# Shaping a minibinder against a MoaD/ThiS family protein

An arginine on a short helix stands out at this binding site, beside a sheet of largely hydrophobic side chains and several polar loops. The target is a MoaD/ThiS family protein from Xanthomonadaceae, and the design is a 92-residue minibinder.

Target sequence: MDRKEDGAAASAPSLADVVVLIPSGLRRFTGQAGSVDVQAETVGQALRLISDQYPLLRTQMFAGDQQLRRFINVFLNSKDIRFLQQEQTPLRPQDVITILPAIAGG

Starting binder: DIKLDGATITITRDEDGTINVFIIIEKNGKKIVRKIERLIKRIIKLAKKKGAPVTYLDKNTVVIRSKDLKIVIRIEKYDNGFTNVFIQIQKQ

Predicted starting complex, target first:
């Protein structure tokens, strides 16, 4: 049961409407979608939902034991989740998750 | 973190001294996108004028190499109107 009066984010665990931004090099695995709206509680849950929806994207982002490939970076509102709570990083409404392959080419 | 007129900027420094700049620009930040694109074009032009190798890894990613620095610049545009700019400056 949600309160309607307060625009401040509640700390209670709840699903948040967020957007996941898909880099151009991965869009052939999401039907050319560059953004995917999901409802999730944590970054890890959002990534799992997208991976379930787009199985070919999953193989590009994860190693076989569900670990993110080393060259895949995930950002929450421009902050690398490695400096937050990793997969357990909580989401708030209108958060932006960015998937970015590492840029260190030759 | 800095938020200005629909843009959020985060600058970090890795342990090896690499500087990472990540800019998220919301759809109402077209003015900021134009300014950043103009700045990047000027940086590429100056690098070419000085003979620094400029390599285009893909449509969205350019690498500039000098004797002392490797600079990676990536601009990604999304169908929801957002634009992300990622810049990495690494010592060589």
């Amino acid at each position: 049961m949600d309160r309607k009066e307060d625009g401040a984010a509640a700390s209670a665990p709840s699903l948040a409407d967020v957007v996941v931004l898909i880099p151009s090099g991965l869009r052939r695995f999401t039907g050319q979608a560059g953004s995917v709206d999901v409802q999730a509680e944590t970054v890890g849950q959002a990534l799992r939902l997208i991976s379930d929806q787009y199985p070919l994207l999953r193989t590009q982002m994860f190693a076989g034991d569900q670990q993110l490939r080393r060259f895949i970076n995930v950002f929450l509102n421009s902050k690398d989740i490695r400096f937050l709570q990793q997969e357990q990083t909580p989401l708030r409404p209108q958060d932006v998750i960015t998937i970015l392959p590492a840029i260190a080419g030759g | 973190d800095i938020k200005l007129d629909g843009a959020t900027i985060t600058i970090t420094r890795d342990e090896d001294g690499t500087i990472n700049v990540f800019i998220i620009i919301e759809k109402n930040g077209k003015k900021i996108v134009r300014k950043i694109e103009r700045l990047i074009k000027r940086i590429i032009k100056l690098a070419k004028k000085k003979g620094a190798p400029v390599t285009y890894l893909d449509k969205n990613t350019v690498v500039i190499r000098s004797k002392d620095l490797k600079i990676v610049i990536r601009i990604e545009k999304y169908d929801n109107g957002f634009t992300n700019v990622f810049i990495q400056i690494q010592k060589q």

Every structure here, and every gain, loss or tie, is computed rather than measured. Each step mutates one binder residue and compares the result with the running best, which is initially the starting design.

## The binder's loops and central strands

Problem: Step 1 is D79->T. This loop aspartate hydrogen-bonds to the backbone of target G34 and S35 and to the S35 side chain. How does threonine compare?

Solution: Predicted affinity is far lower, and the variant has no reliable placement on the target. Threonine probably cannot reproduce the carboxylate's hydrogen bonds.

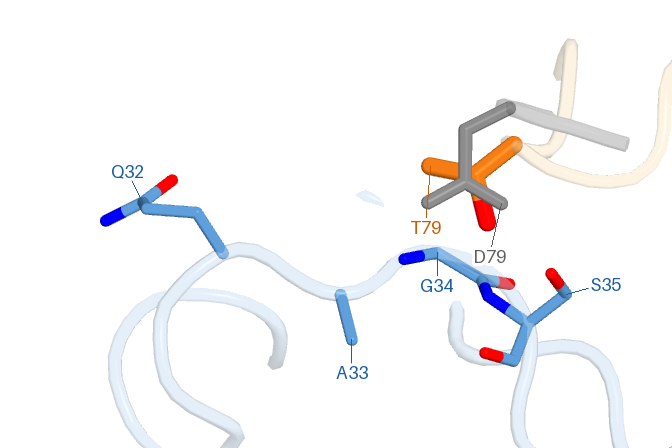
D79->T, overlaid on the earlier pose near target G34 and S35, with the old side chain gray, the new one orange and target residues blue. In every panel, a dashed line is a polar contact in that particular model; the description keeps to bonds found in a majority of the models.

Problem: E76, on the fifth strand, rests against target P23, hydrogen-bonds to S24 and forms a salt bridge with R27. What does step 2, E76->D, do?

Solution: It gives a much poorer predicted binder, with an uncertain bound position. The charge is preserved, so the likely problem is reach: aspartate is one carbon shorter.

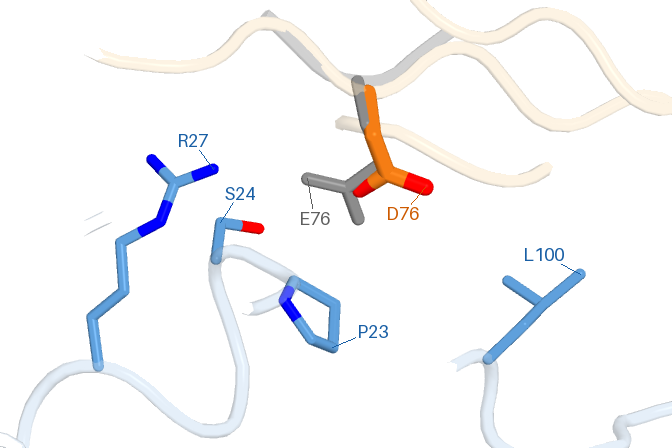
E76->D beside target P23, S24 and R27.

Problem: The binder's first residue forms a salt bridge with target K79. What follows from D1->W in step 3?

Solution: The variant is predicted to bind far more weakly, and no dependable complex emerges. Tryptophan removes the lysine's charged partner and adds bulk, either of which could be responsible.

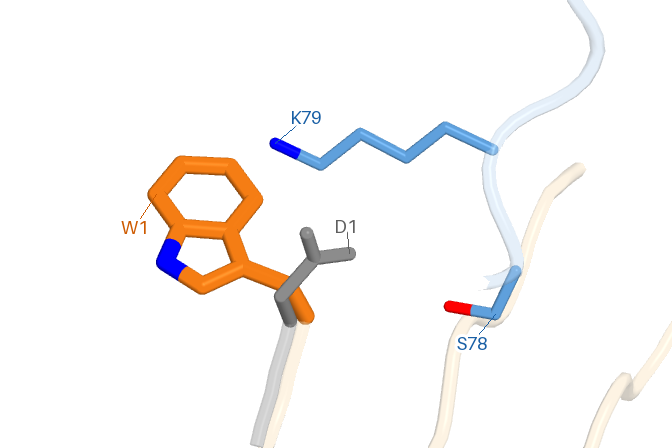
D1->W, overlaid on the earlier pose near target S78 and K79.

Problem: Step 4, E76->I, puts a hydrophobic residue in place of the glutamate that meets target P23, S24 and R27. What is the effect?

Solution: Predicted affinity is much lower, without a trustworthy pose. Isoleucine might suit the proline, but its side chain offers neither hydrogen bonds nor charge.

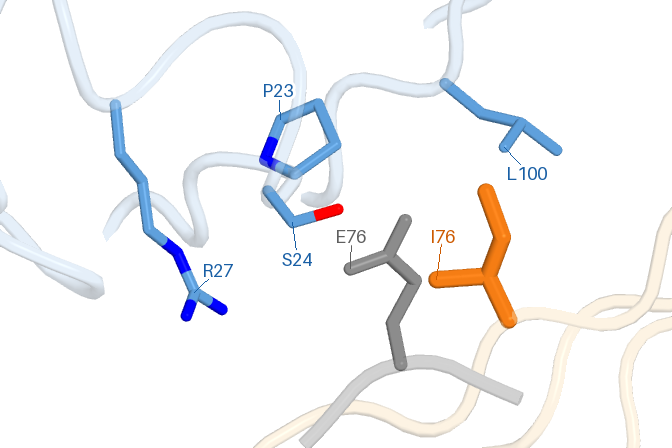
E76->I beside target P23, S24 and R27.

Problem: F22, on the second strand, lies against target F75, S78 and T98. How does F22->A fare in step 5?

Solution: This is a far poorer predicted binder, and its position on the target is unresolved. A methyl group probably leaves too much of this space empty.

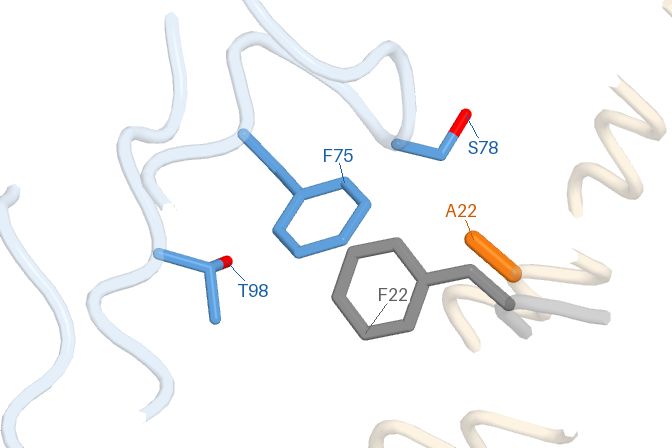
F22->A facing target F75, S78 and T98.

## The sixth strand and the loop before it

Problem: Step 6 is F86->M, at a sixth-strand ring that contacts target L100. How do the two hydrophobic side chains compare?

Solution: With methionine the design is predicted to bind much more weakly, and it finds no convincing pose. The leucine may need a broad, rigid surface opposite it.

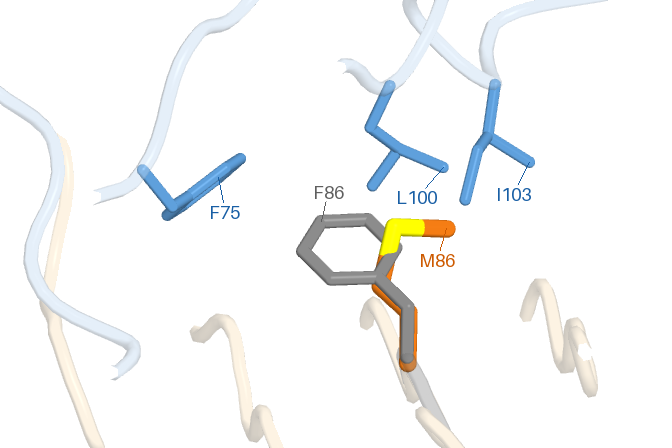
F86->M, overlaid on the earlier pose near target F75, L100 and I103.

Problem: On the same strand, N84 hydrogen-bonds to target T98. What happens in step 7, N84->T?

Solution: Predicted affinity is higher, and this variant becomes the running best. T84 only grazes target L21 and T98, and binder R65 loses its hydrogen bond to the target G106 backbone. The contacts do not explain the gain, though threonine's preference for strands may help.

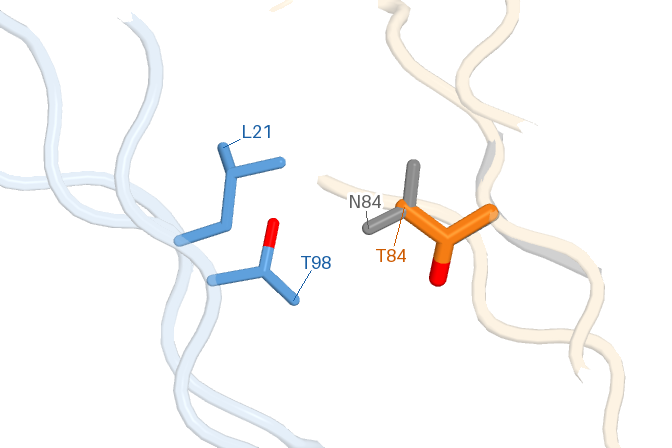
N84->T near target L21 and T98.

Problem: Step 8, D79->R, reverses the charge of the residue bonded to target G34 and S35. Where does that leave the design?

Solution: It is a poorer predicted binder. R79 merely brushes target Q32, and nearby binder Y78 and N80 lose touch with target I22 and S35, respectively. New contacts elsewhere, with target F83, V96 and L100, apparently cannot offset the lost hydrogen bonds.

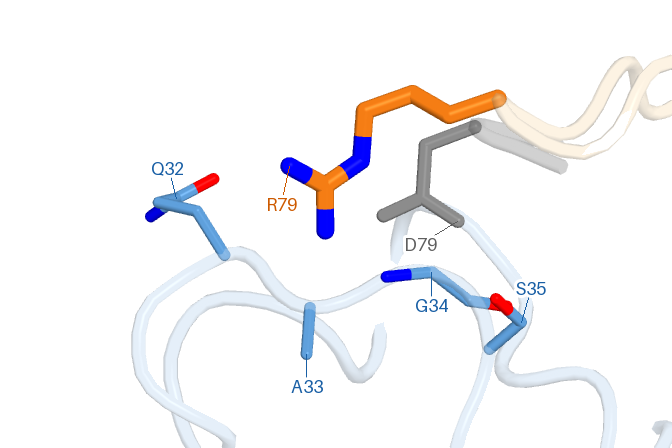
D79->R beside the target stretch from Q32 to S35.

Problem: F82, on the sixth strand, covers target L21 and V96. What comes of F82->V in step 9?

Solution: Predicted affinity is far lower. V82 makes no lasting contact with the target, and binder D79 and N80 both lose interactions with target S35. Valine seems too short to span this hydrophobic patch and support the adjoining loop.

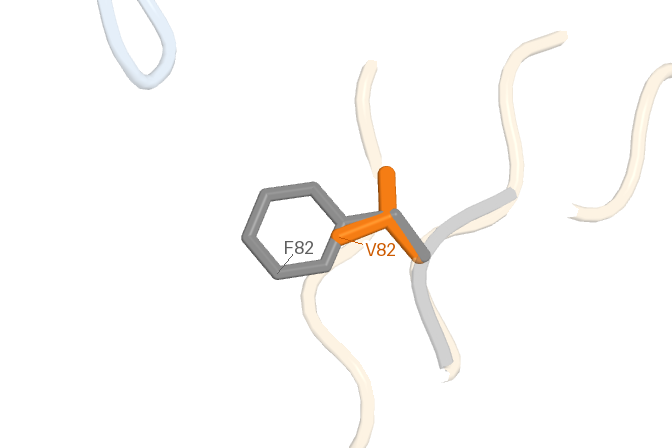
F82->V, with the old binder overlaid on the new pose.

## The fifth strand near the target's arginine

Problem: Step 10 is E76->T, again at the glutamate that engages target P23, S24 and R27. How does a small polar residue perform?

Solution: The design is predicted to bind far more weakly, with no reliable docking position. Together with aspartate and isoleucine, this suggests that the site needs both glutamate's length and its charge.

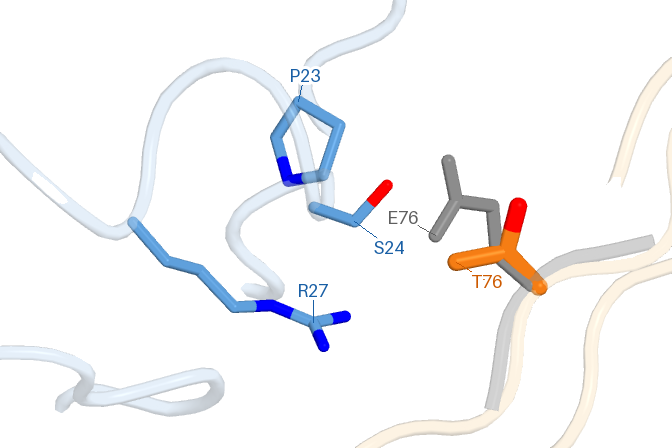
E76->T, overlaid on the earlier pose near target P23, S24 and R27.

Problem: Y78 leans against target L21 and I22. What does step 11, Y78->H, change?

Solution: Predicted affinity is much lower, and the arrangement of the complex becomes uncertain. The smaller, more polar ring probably cannot fill the space as tyrosine does.

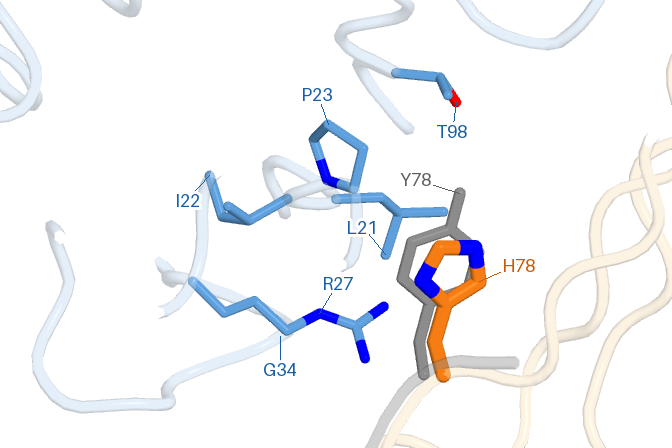
Y78->H, overlaid on the earlier pose near target L21, I22 and P23.

Problem: Step 12, Y78->F, removes just the hydroxyl from that same ring beside target L21 and I22. What is the result?

Solution: The variant is a far poorer predicted binder. F78 keeps target L21 but trades I22 for P23, while binder R74 loses a hydrogen bond to the target P101 backbone. The hydroxyl may help position the ring, although the contacts do not account for so large a loss.

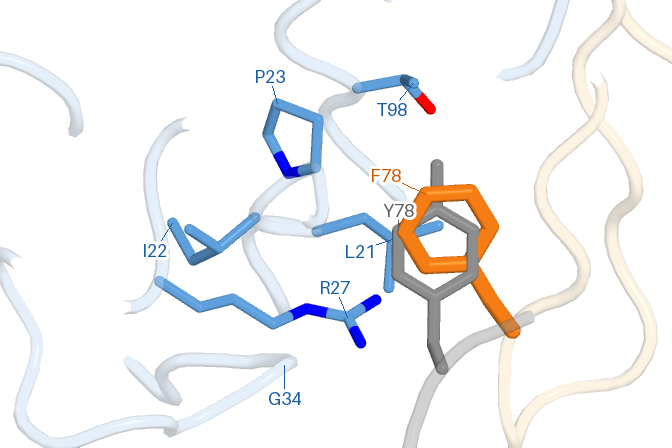
Y78->F near target L21, I22 and P23.

## The second strand and the patch around target I103

Problem: Step 13 is F22->M, at the ring facing target F75, S78 and T98. How does methionine do here?

Solution: It is predicted to bind more tightly and joins T84 in the running best. M22 keeps target F75 and S78 but lets go of T98. Binder T10 gains a backbone hydrogen bond to target S78, and binder D1 and T10 settle against target K79. Unlike alanine, methionine plausibly fills the space, while its flexibility may let the first strand approach more closely.

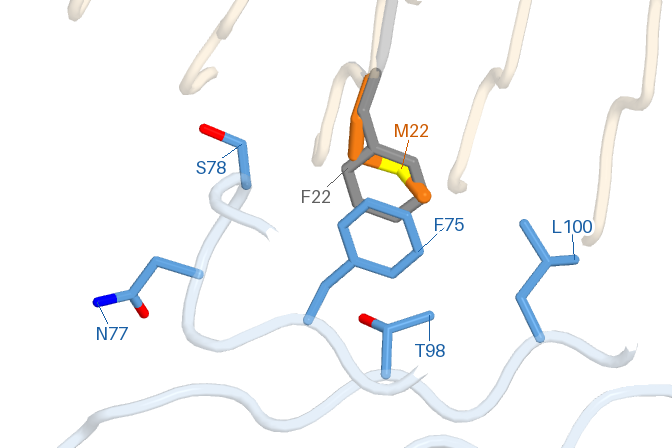
F22->M facing target F75, S78 and T98.

Problem: I24, also on the second strand, touches target N77, S78 and V96. What does I24->R do in step 14?

Solution: Predicted affinity is far lower. R24 retains only target V96, and binder T10 loses hydrogen bonds to target S78. The long, charged side chain probably disturbs the fit along this target loop.

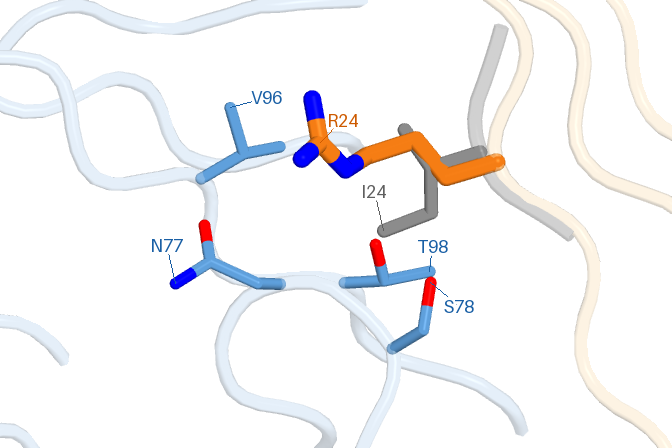
I24->R near target N77, S78 and V96.

Problem: R74, on the fifth strand, lies along target L100 and I103. How does step 15, R74->Q, turn out?

Solution: Predicted affinity is about the same, and the running best keeps arginine. Q74 touches the same residues, suggesting that the side chain's carbon stem matters more than its charge. Hydrogen bonds from binder T10 to target S78 and binder K70 to target A104 drop out at no evident cost.

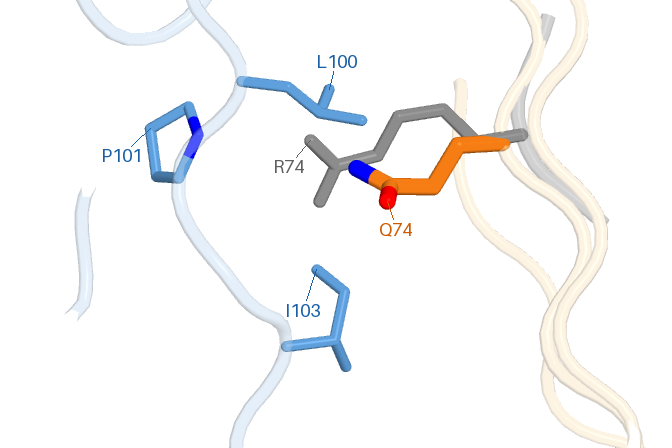
R74->Q beside target L100, P101 and I103.

Problem: Further along that strand, V72 contacts target I103. What is the effect of V72->T in step 16?

Solution: The variant is an equally good predicted binder, within rough limits, and valine stays. T72 still meets target I103, presumably because the two side chains share a shape. The bond from binder K70 to target A104 again disappears.

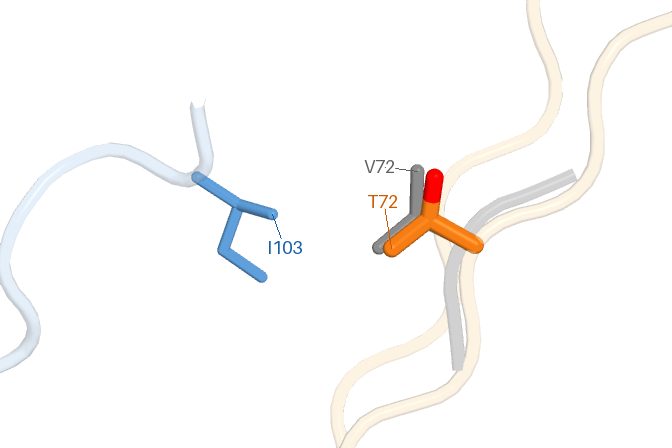
V72->T beside target I103.

Problem: Step 17, I24->L, shifts the branch point of the side chain touching target N77, S78 and V96. How does the design respond?

Solution: It is a better predicted binder, and L24 enters the running best alongside M22 and T84. Leucine keeps target N77 and V96 and releases S78, while the bond from binder K70 to target A104 is lost. The contacts show no clear gain, but this compact, uncharged shape may sit more comfortably beside the loop.

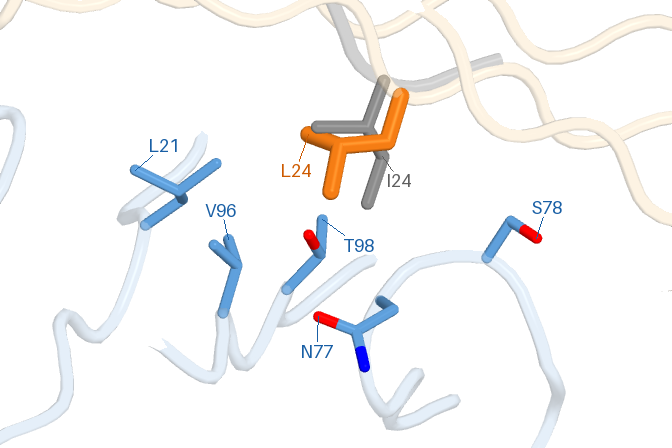
I24->L near target N77, S78 and V96.

## The rim of the interface

Problem: L57, on the third strand, makes glancing contact with target I103. What follows from L57->S in step 18?

Solution: Predicted affinity is essentially unchanged, and the running best keeps leucine. S57 has no persistent target contact, so the original one probably contributes little.

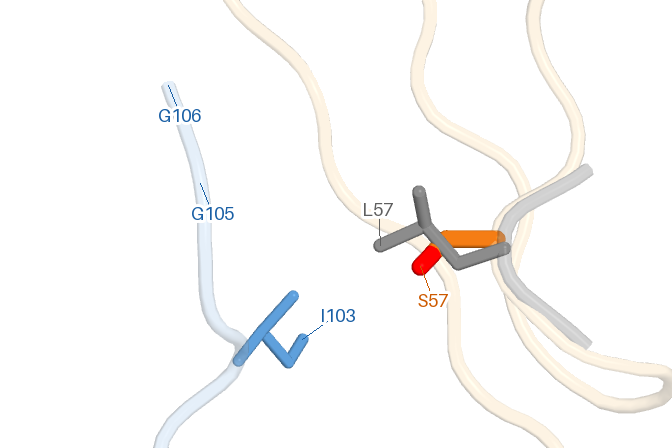
L57->S near target I103, G105 and G106.

Problem: Step 19 is D79->H, at the aspartate hydrogen-bonded to target G34 and S35. How does histidine compare?

Solution: The design is predicted to bind more weakly, so aspartate stays. H79 only skims target G34, and binder N80 parts from target S35. Like threonine and arginine, histidine appears unable to replace the carboxylate's hydrogen bonds.

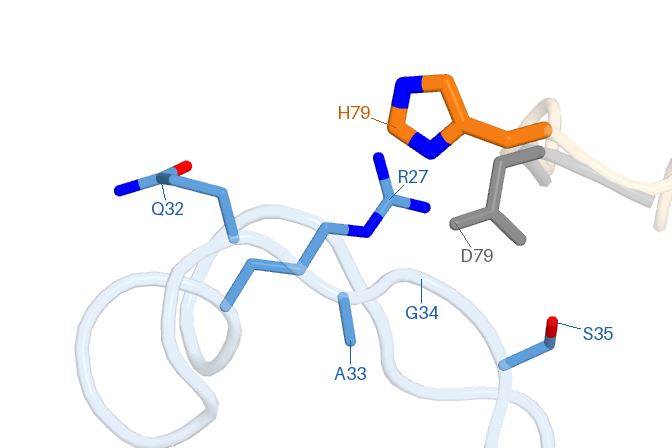
D79->H near target Q32, G34 and S35.

## What this target wants

The best design overall carries F22->M + I24->L + N84->T and is predicted to bind far more tightly than the starting design.

Final binder: DIKLDGATITITRDEDGTINVMILIEKNGKKIVRKIERLIKRIIKLAKKKGAPVTYLDKNTVVIRSKDLKIVIRIEKYDNGFTTVFIQIQKQ

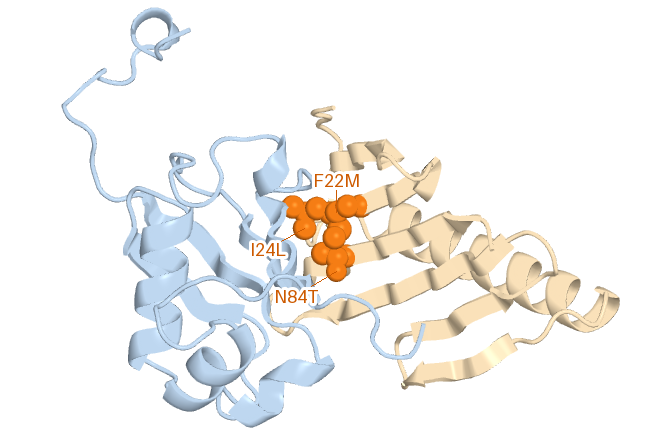
The final complex, with the target pale blue, the binder pale orange and the side chains that differ from the start as orange spheres.

The predictions favor acidic residues at three binder positions: glutamate at 76 to reach target S24 and R27, aspartate at 79 for target G34 and S35, and aspartate at 1 opposite target K79. Between these anchors they favor aromatic rings, with binder Y78 against target L21 and I22, binder F82 over target L21 and V96, and binder F86 against target F75 and L100.

Beside the target loop containing N77 and S78, the preferred binder side chains are sizeable, hydrophobic and nonaromatic: methionine at 22 and leucine at 24. Threonine is favored over asparagine at 84, despite the lost hydrogen bond. Binder positions 57, 72 and 74, near target I103, tolerate the uncharged polar replacements tried.

The predictions argue against shortening or neutralizing binder E76, replacing its anchoring aspartates, trimming its rings at 78, 82 and 86, shrinking position 22 to alanine, or placing arginine at 24.